Client: The target is a DUF3343 domain-containing protein from Bacillota: MNHIVTFHTISEALRFERELKIKNLKVELRPVPRKLSSSCGNCAFIDSDELEEVKSIIQEKNLEHDEIYSEKECL

The starting antibody Fv is: VH: QVQLQESGPELVKPGASVKISCKASGYTFTDYYMSWVKQSNGKSLEWIGIINPGTGILNYNQKFKGKATLTVDQASSTAYMQLNSLTSEDSAVYYCVRAWLLDSPEGYWGQGTTLTVSS VL: DIVLTQSPSSIYASLGERVTLTCKASQDIDNFLNWFQQKPGKSPKTLIYRSDNLADGVPSRFSGGGSGQDYSLTISSLEFEDIGIYYCLQEEDFPFTFGGGTRLEIK

This is the structural model for those sequences.
Amino acid sequence: MNHIVTFHTISEALRFERELKIKNLKVELRPVPRKLSSSCGNCAFIDSDELEEVKSIIQEKNLEHDEIYSEKECL
Amino acid sequence: QVQLQESGPELVKPGASVKISCKASGYTFTDYYMSWVKQSNGKSLEWIGIINPGTGILNYNQKFKGKATLTVDQASSTAYMQLNSLTSEDSAVYYCVRAWLLDSPEGYWGQGTTLTVSS
Amino acid sequence: DIVLTQSPSSIYASLGERVTLTCKASQDIDNFLNWFQQKPGKSPKTLIYRSDNLADGVPSRFSGGGSGQDYSLTISSLEFEDIGIYYCLQEEDFPFTFGGGTRLEIK
């Protein structure tokens, strides 16, 4: 199962991807699903099992983002 | 074993466009970002932009937006940079660089493409 | 844009000497700092990535360190092949930016 992270800018998305990859966490940048609204046309798909670790990294590294959704909310 | 082979030197007139190629070998082309860098006067270095060859995701240095266009051809494992509306200020050496985002080995640099814009 | 200030601009040192180059960032760059060497007429070669990781094939006499805004590259025992210009590059925030370089010469 996946969660979806949206962003305000492509720079936010690229920094987010890098920080998760450094920690060997699953991340894939994809086009934002049609049901979601975002200033950035790309979002990150992350493993739901890793969500709490991802939230910890967001806070530790002050990673800017928009919203976090479960895959079920969007697809 | 990783190699980035750039196209040869270019001598062009002001107002023209050029397209510089960067052929990658020795690794999976779509696994790494590709950056482009300008070196002026043999010293001054500027980052132009970055492209993900797998997804086409781009980020440009705002200074080069409209000047540079980054593309890839996955089938040939080749990255391209087109430079438009050339002036003498565009005369420089241009490098493609494999950008790394992980704890894997270093960014690799192409051999450089010398661009001379002369009237 | 994040400004990287390298010092000194030039080093003249003897073979076998310990040499330290510095790179200061205008803000915290969280160890997203690379070092590379450019020999005359050649393309750059990456030496250090993420502040203190030695790139493959780079001699162990090279080491990197620092954090926050202050970073260094050290050559423990200078060799003739180390002549060139050394640059730092930050990859913490866009646009990525380079230092002005440090020229290393052997006396």
């Amino acid at each position: 199962m996946n969660h979806i992270v949206t962003f305000h800018t492509i720079s936010e998305a690229l920094r987010f991807e890098r920080e998760l990859k450094i920690k060997n966490l699953k991340v894939e940048l994809r086009p934002v699903p049609r049901k979601l609204s975002s200033s950035c046309g790309n979002c990150a798909f992350i493993d739901s099992d890793e969500l709490e670790e991802v939230k910890s990294i967001i806070q530790e590294k002050n990673l800017e983002h928009d919203e976090i959704y479960s895959e079920k909310e969007c697809l | 074993q990783v190699q980035l082979q750039e196209s040869g030197p270019e001598l062009v007139k002001p107002g023209a466009s050029v397209k510089i190629s960067c052929k990658a070998s020795g690794y999976t082309f779509t696994d790494y970002y590709m950056s482009w860098v300008k070196q002026s006067n043999g010293k001054s270095l500027e980052w132009i932009g970055i492209i993900n060859p797998g997804t086409g995701i781009l980020n440009y240095n705002q200074k080069f937006k409209g000047k540079a266009t980054l593309t890839v051809d996955q089938a040939s494992s080749t990255a391209y940079m087109q430079l438009n509306s050339l002036t003498s200020e565009d005369s420089a050496v241009y490098y493609c660089v494999r950008a790394w985002l992980l704890d894997s080995p270093e960014g690799y640099w192409g051999q450089g493409t010398t661009l001379t814009v002369s009237s | 844009d994040i400004v990287l200030t390298q010092s000194p601009s030039s080093i003249y040192a003897s073979l076998g000497e310990r040499v330290t180059l510095t790179c200061k960032a205008s803000q915290d760059i969280d160890n997203f700092l690379n070092w590379f060497q450019q020999k005359p007429g050649k393309s750059p070669k990456t030496l250090i990535y993420r502040s203190d990781n030695l790139a493959d094939g780079v001699p162990s006499r090279f080491s990197g360190g620092g954090s926050g805004q202050d970073y260094s590259l050290t050559i423990s025992s200078l060799e003739f092949e180390d002549i060139g210009i050394y640059y730092c590059l930050q990859e913490e925030d866009f646009p990525f930016t380079f230092g002005g370089g440090t020229r290393l010469e052997i006396k």

What does the site look like?

Consultant: It is mostly helical. I label antibody residues HC or LC for heavy or light chain, numbered sequentially along each; unlabelled residues are the target's. All structures and binding effects here are computed, not measured.

HC Tyr33 lies against Leu14 and Glu17, hydrogen-bonding to the latter. HC Ile57 meets Ile10, Leu29 and Asn42, while HC Asn59 and LC Phe94 gather around Ser11 and Leu14. LC Glu92 and LC Asp93 form salt bridges with Arg15, as LC Asp30 does with Lys61. LC Phe32 rests on Arg18, Glu19 and Ile22. Each mutant is compared with the reference, the best design so far.

Client: Does the LC E92D mutant lose affinity for the target?

Consultant: No, predicted affinity is preserved, and the reference stays. The shorter acid in CDR-L3 keeps the salt bridge to Arg15 and the backbone hydrogen bond to Arg18. Neighbouring LC Asp93 loses its own bridge to Arg15, at no apparent cost.

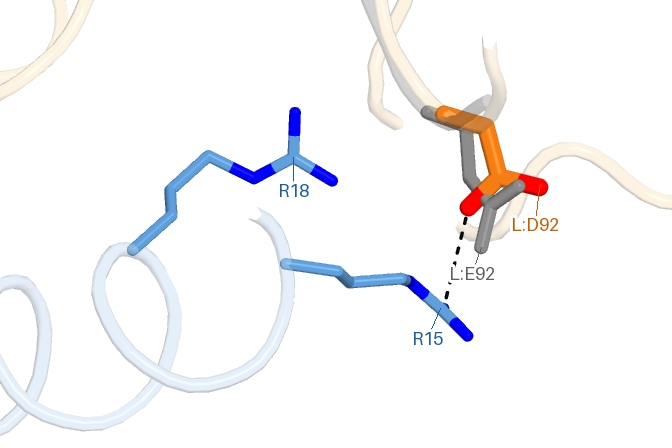
LC E92D beside Arg15 and Arg18, with the old side chain gray, the new one orange and target residues blue. Only one of the repeated predictions is pictured each time, with dashes for its possible hydrogen bonds; only those that persist from model to model count as bonds in the text.

Client: Describe the effect of LC D93W on affinity.

Consultant: Predicted affinity holds steady, so the change is not kept. This CDR-L3 position trades its salt bridge with Arg15 for tryptophan packing against the same residue, which suggests that its negative charge is dispensable.

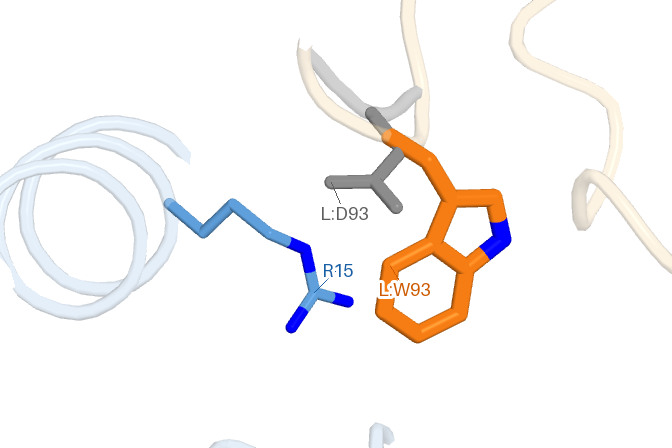
LC D93W beside Arg15.

Client: Does HC L58Y with LC E92V confer improved recognition?

Consultant: No, predicted recognition worsens, and no reliable pose emerges. HC Leu58 in CDR-H2 only grazes Ile10, whereas LC Glu92 has a salt bridge to Arg15 that valine cannot make. The missing acid is the likelier cause, though the two changes are not separated.

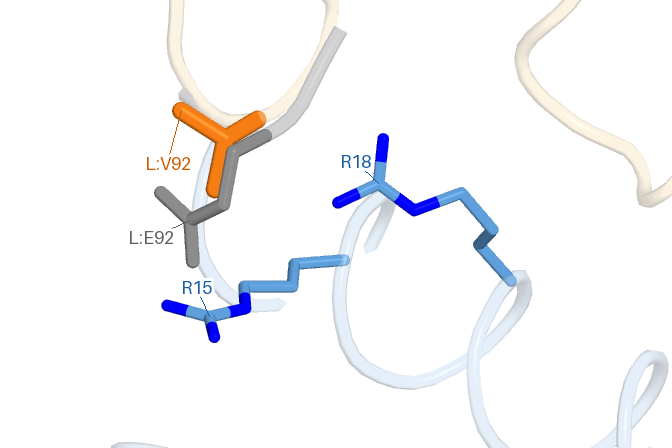
LC E92V with Arg15 and Arg18.

Client: Evaluate HC W100L with LC D93R against the reference.

Consultant: It is predicted to outperform the reference and takes its place. At HC position 100 in CDR-H3, neither residue makes lasting contact with the target. LC Arg93 gives up the aspartate's bridge to Arg15, packs against that residue despite their like charges, and forms a salt bridge with Glu64. That new pairing may explain the gain, but either change could contribute.

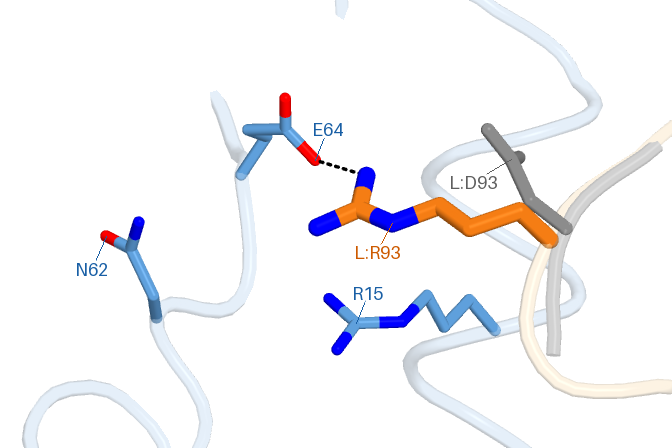
LC D93R with Arg15, Asn62 and Glu64.

Client: Does LC E92T show enhanced affinity over the reference?

Consultant: No, predicted affinity is greatly diminished, and the mutant cannot be placed with confidence. In this reference, LC Glu92 bridges to both Arg15 and Arg18, despite lying near Glu19. Threonine is short and neutral, so it presumably leaves both arginines without that partner.

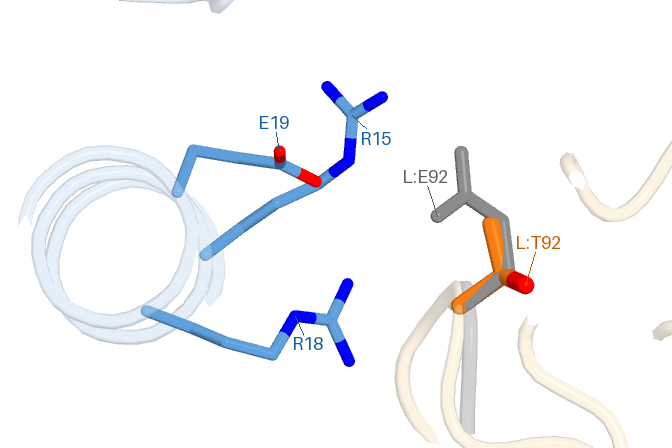
LC E92T laid onto the reference pose, with Arg15, Arg18 and Glu19.

Client: Does HC P105T with LC F32Y improve binding?

Consultant: Yes, modelled binding improves, and both changes enter the reference. LC Tyr32 in CDR-L1 keeps the ring's packing against Arg18, Glu19 and Ile22 and adds a hydrogen bond to Glu19, a natural partner for a hydroxyl. HC position 105 has no stable contact before or after, but replacing proline could affect CDR-H3, so the credit cannot be assigned.

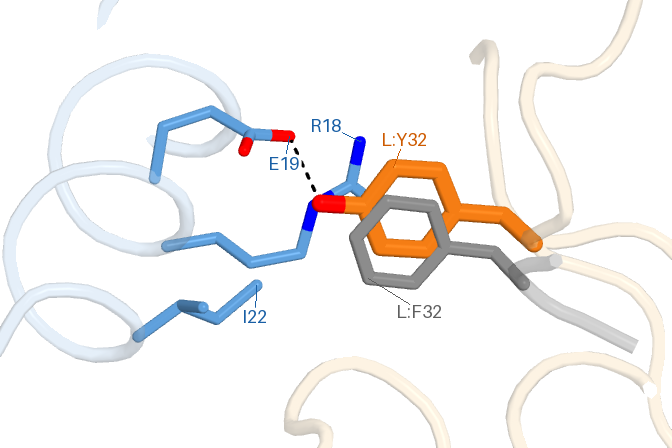
LC F32Y with Arg18, Glu19 and Ile22.

Client: Does the HC Y32H mutant lose affinity?

Consultant: No, affinity is expected to be preserved. Neither ring at this CDR-H1 position engages the target consistently. HC Leu101 picks up packing against Arg18, without evident benefit, and the reference stands.

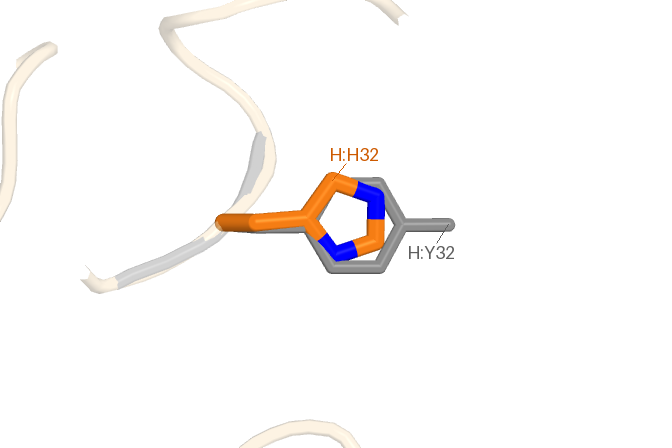
HC Y32H, with no target residue close enough to draw.

Client: Describe what HC I57V with HC D103K does to affinity.

Consultant: Predicted affinity falls. Valine, one carbon smaller, still touches Ile10 from CDR-H2 but no longer reaches Leu29 or Asn42. In CDR-H3, lysine loses the contact HC Asp103 has with Ile22. HC Leu101 also leaves Leu14, and LC Glu92 loses a backbone hydrogen bond to Arg15. Thinner packing is a plausible cause, arising from either change or both.

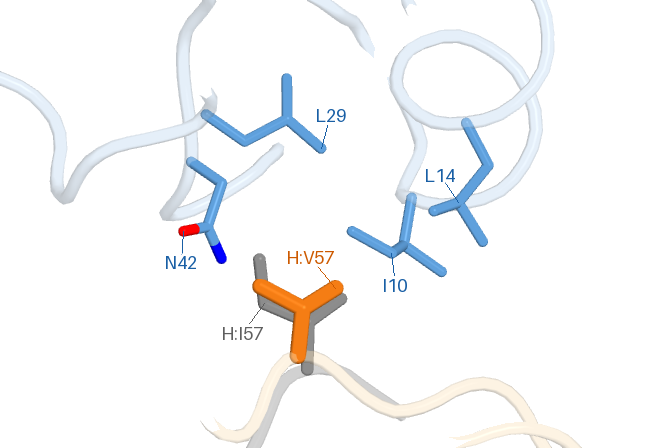
HC I57V with Ile10, Leu14, Leu29 and Asn42.

Client: Does HC L58N with LC F94L confer improved recognition?

Consultant: No, computed recognition worsens. HC position 58 still just brushes Ile10. In CDR-L3, leucine keeps the phenylalanine's contact with Ser11 but misses Leu14, and HC Asn59 loses both its Ser11 hydrogen bond and its Leu14 packing. The larger ring may help hold this cluster together, though the HC change could also disturb its neighbour.

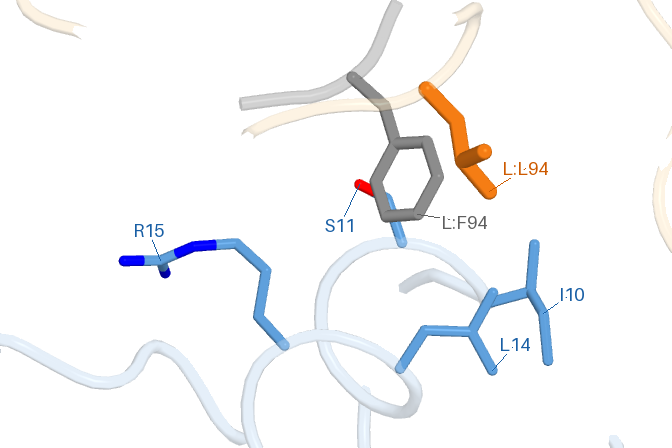
LC F94L with Ile10, Ser11, Leu14 and Arg15.

Client: Evaluate LC R50M with LC F94G against the reference.

Consultant: It is predicted to underperform by a wide margin. Methionine in CDR-L2 drops the arginine's contact with Ile22. Glycine makes a backbone hydrogen bond to Ser11 but has no side chain to cover Leu14. Elsewhere, HC Ile57 leaves Ile10, HC Leu101 shifts from Leu14 to Arg18, and HC Asn59 loses its bond to Ser11. A new bridge from LC Asp30 to Arg15 apparently cannot offset so much lost hydrophobic contact.

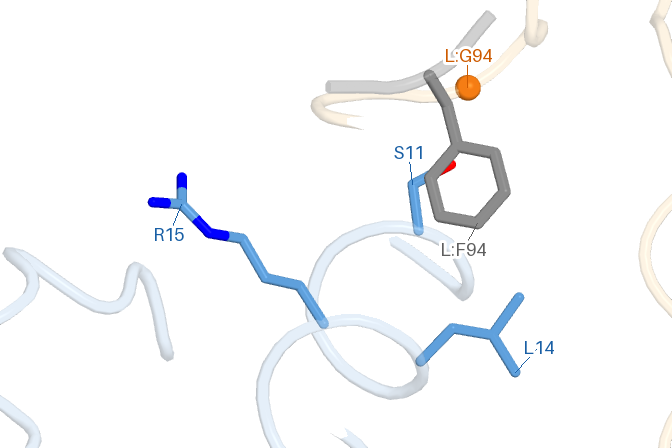
LC F94G with Ser11, Leu14 and Arg15.

Client: Does HC Y33F show enhanced affinity over the reference?

Consultant: No, predicted affinity is sharply diminished, with no dependable pose. HC Tyr33 in CDR-H1 packs against Leu14 and Glu17 and hydrogen-bonds to Glu17. Phenylalanine removes only the hydroxyl, which points to that bond as an anchor.

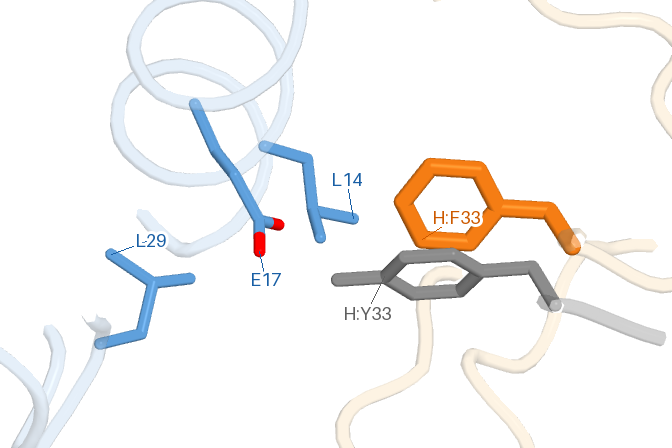
HC Y33F with Leu14, Glu17 and Leu29.

Client: Does LC E92S improve binding?

Consultant: No, it makes modelled binding far worse. The antibody adopts a different pose, with the serine against Thr9 and its backbone hydrogen-bonded to that of Ile10. The glutamate's salt bridges and backbone bonds to Arg15 and Arg18 are gone, suggesting that the acid helps set the antibody's orientation.

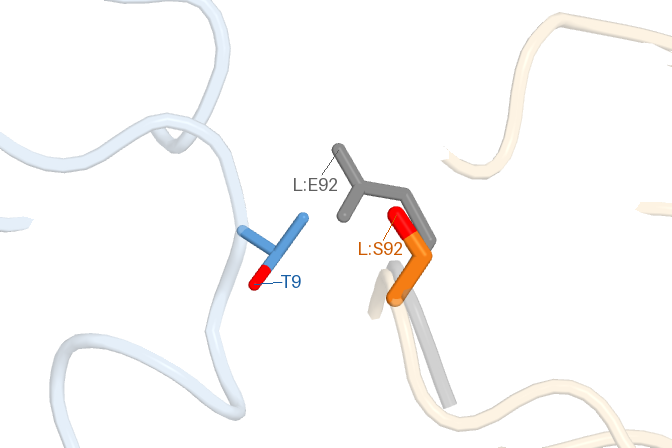
LC E92S beside Thr9, with the reference antibody laid onto the new pose.

Client: Does the mutant with HC I57Q and LC R50Q lose affinity?

Consultant: Yes, much of the predicted affinity is lost, and its placement is uncertain. Polar glutamine probably suits Ile10 and Leu29 less than isoleucine does, and the LC change removes the arginine lying against Ile22. Without a trustworthy pose, I cannot divide the blame.

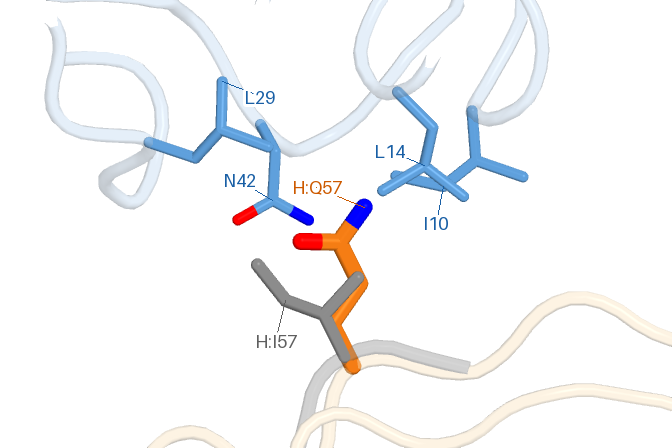
HC I57Q laid onto the reference pose, with Ile10, Leu14, Leu29 and Asn42.

Client: Describe how affinity responds to HC Y33M with HC L102I.

Consultant: Predicted affinity falls steeply, and no convincing complex appears. Methionine lacks both the ring that covers Leu14 and the hydroxyl for Glu17. HC Leu102 in CDR-H3 lies along Arg18 and Lys21, where isoleucine's different branching might fit poorly. Given HC Y33F, losing the tyrosine could be enough.

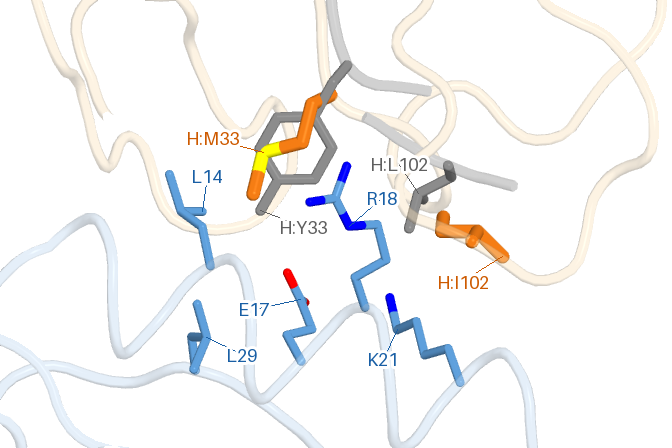
HC Y33M and HC L102I with Leu14, Glu17, Arg18, Lys21 and Leu29.

Client: Does HC L58I with LC F94S confer improved recognition?

Consultant: No, predicted recognition worsens greatly. HC position 58 loses its faint touch on Ile10, and serine replaces the ring's packing against Ser11 and Leu14 with a backbone hydrogen bond to Ser11. HC Asn59 loses its bond to Ser11, and LC Glu92 its backbone bonds to both arginines. The ring again looks important, although it is never changed alone.

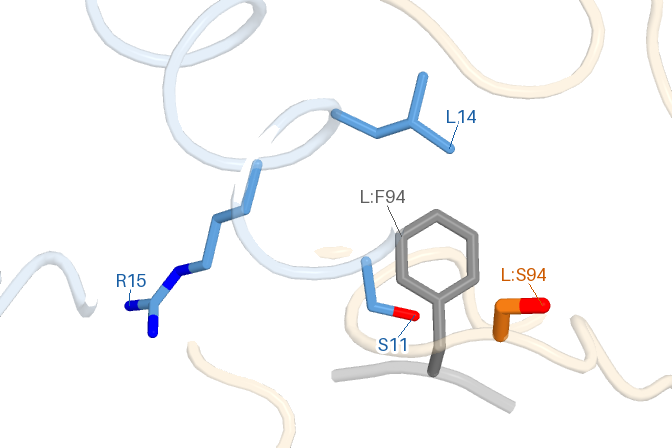
LC F94S with Ser11, Leu14 and Arg15.

Client: Evaluate HC L58F against the reference.

Consultant: It probably matches the reference, by prediction, and is not carried forward. Phenylalanine, like leucine, only skims Ile10, so the added bulk seems to find nothing to grip.

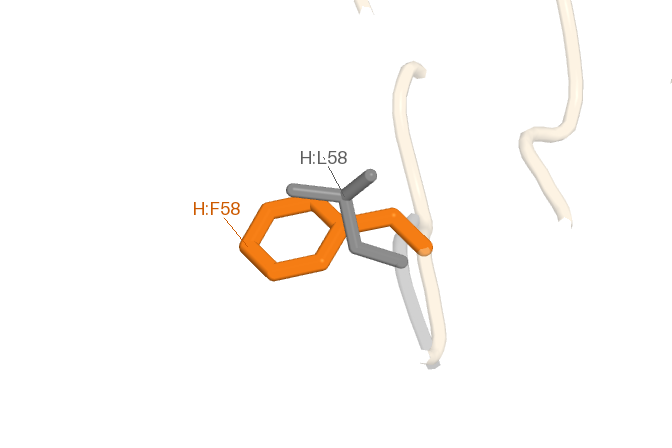
HC L58F, with no target residue near enough to show.

Client: Does HC A99G show enhanced affinity over the reference?

Consultant: Yes, predicted affinity is enhanced, and this becomes the reference. Neither residue at this CDR-H3 position holds a target contact, but HC Leu101 gains packing against Arg18. Glycine may let the loop settle differently. However, the same contact appears with HC Y32H without a gain, so the contacts do not fully explain it.

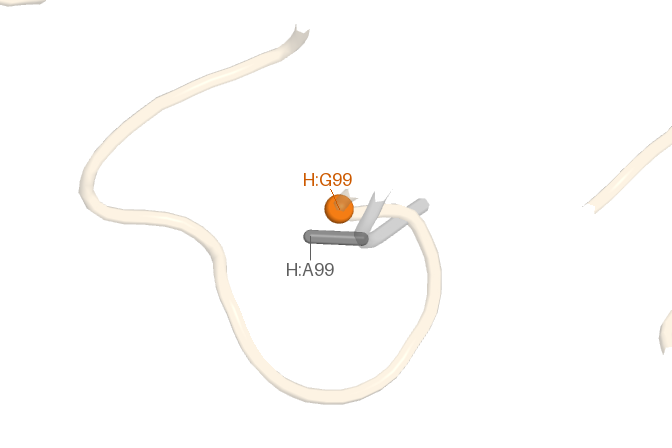
HC A99G, with no target residue within drawing range.

Client: Which design is best overall?

Consultant: The one carrying HC A99G, W100L and P105T with LC F32Y and D93R: VH: QVQLQESGPELVKPGASVKISCKASGYTFTDYYMSWVKQSNGKSLEWIGIINPGTGILNYNQKFKGKATLTVDQASSTAYMQLNSLTSEDSAVYYCVRGLLLDSTEGYWGQGTTLTVSS VL: DIVLTQSPSSIYASLGERVTLTCKASQDIDNYLNWFQQKPGKSPKTLIYRSDNLADGVPSRFSGGGSGQDYSLTISSLEFEDIGIYYCLQEERFPFTFGGGTRLEIK

It is predicted to bind far better than the start, with moderate confidence in the modelled interface.

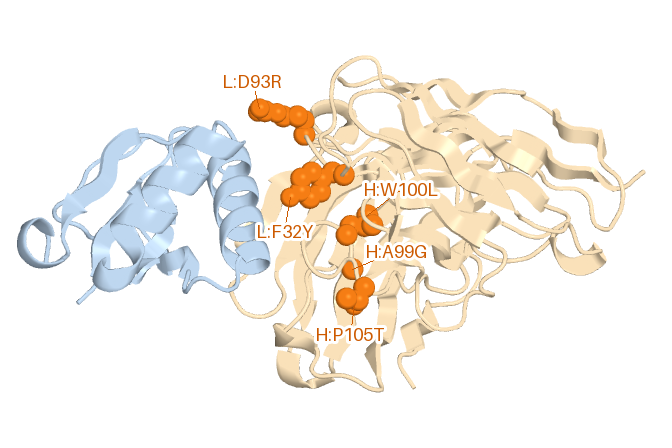
The whole final complex, with the target pale blue, the antibody pale orange and side chains that differ from the start as orange spheres.

Client: What does this target want from a binder?

Consultant: The predictions most clearly favor tyrosine at HC 33, bonded to Glu17, and an acid at LC 92, facing Arg15 and Arg18. On evidence from paired changes, they also favor isoleucine at HC 57 against Ile10 and Leu29, phenylalanine at LC 94 over Ser11 and Leu14, tyrosine at LC 32 for Glu19, and arginine at LC 93 for Glu64. Glycine at HC 99 seems to help indirectly, in a loop whose leucines lie along Leu14, Arg18 and Lys21.

They argue against removing the HC Tyr33 hydroxyl, neutralizing LC 92, shrinking LC 94, or making HC 57 smaller or polar.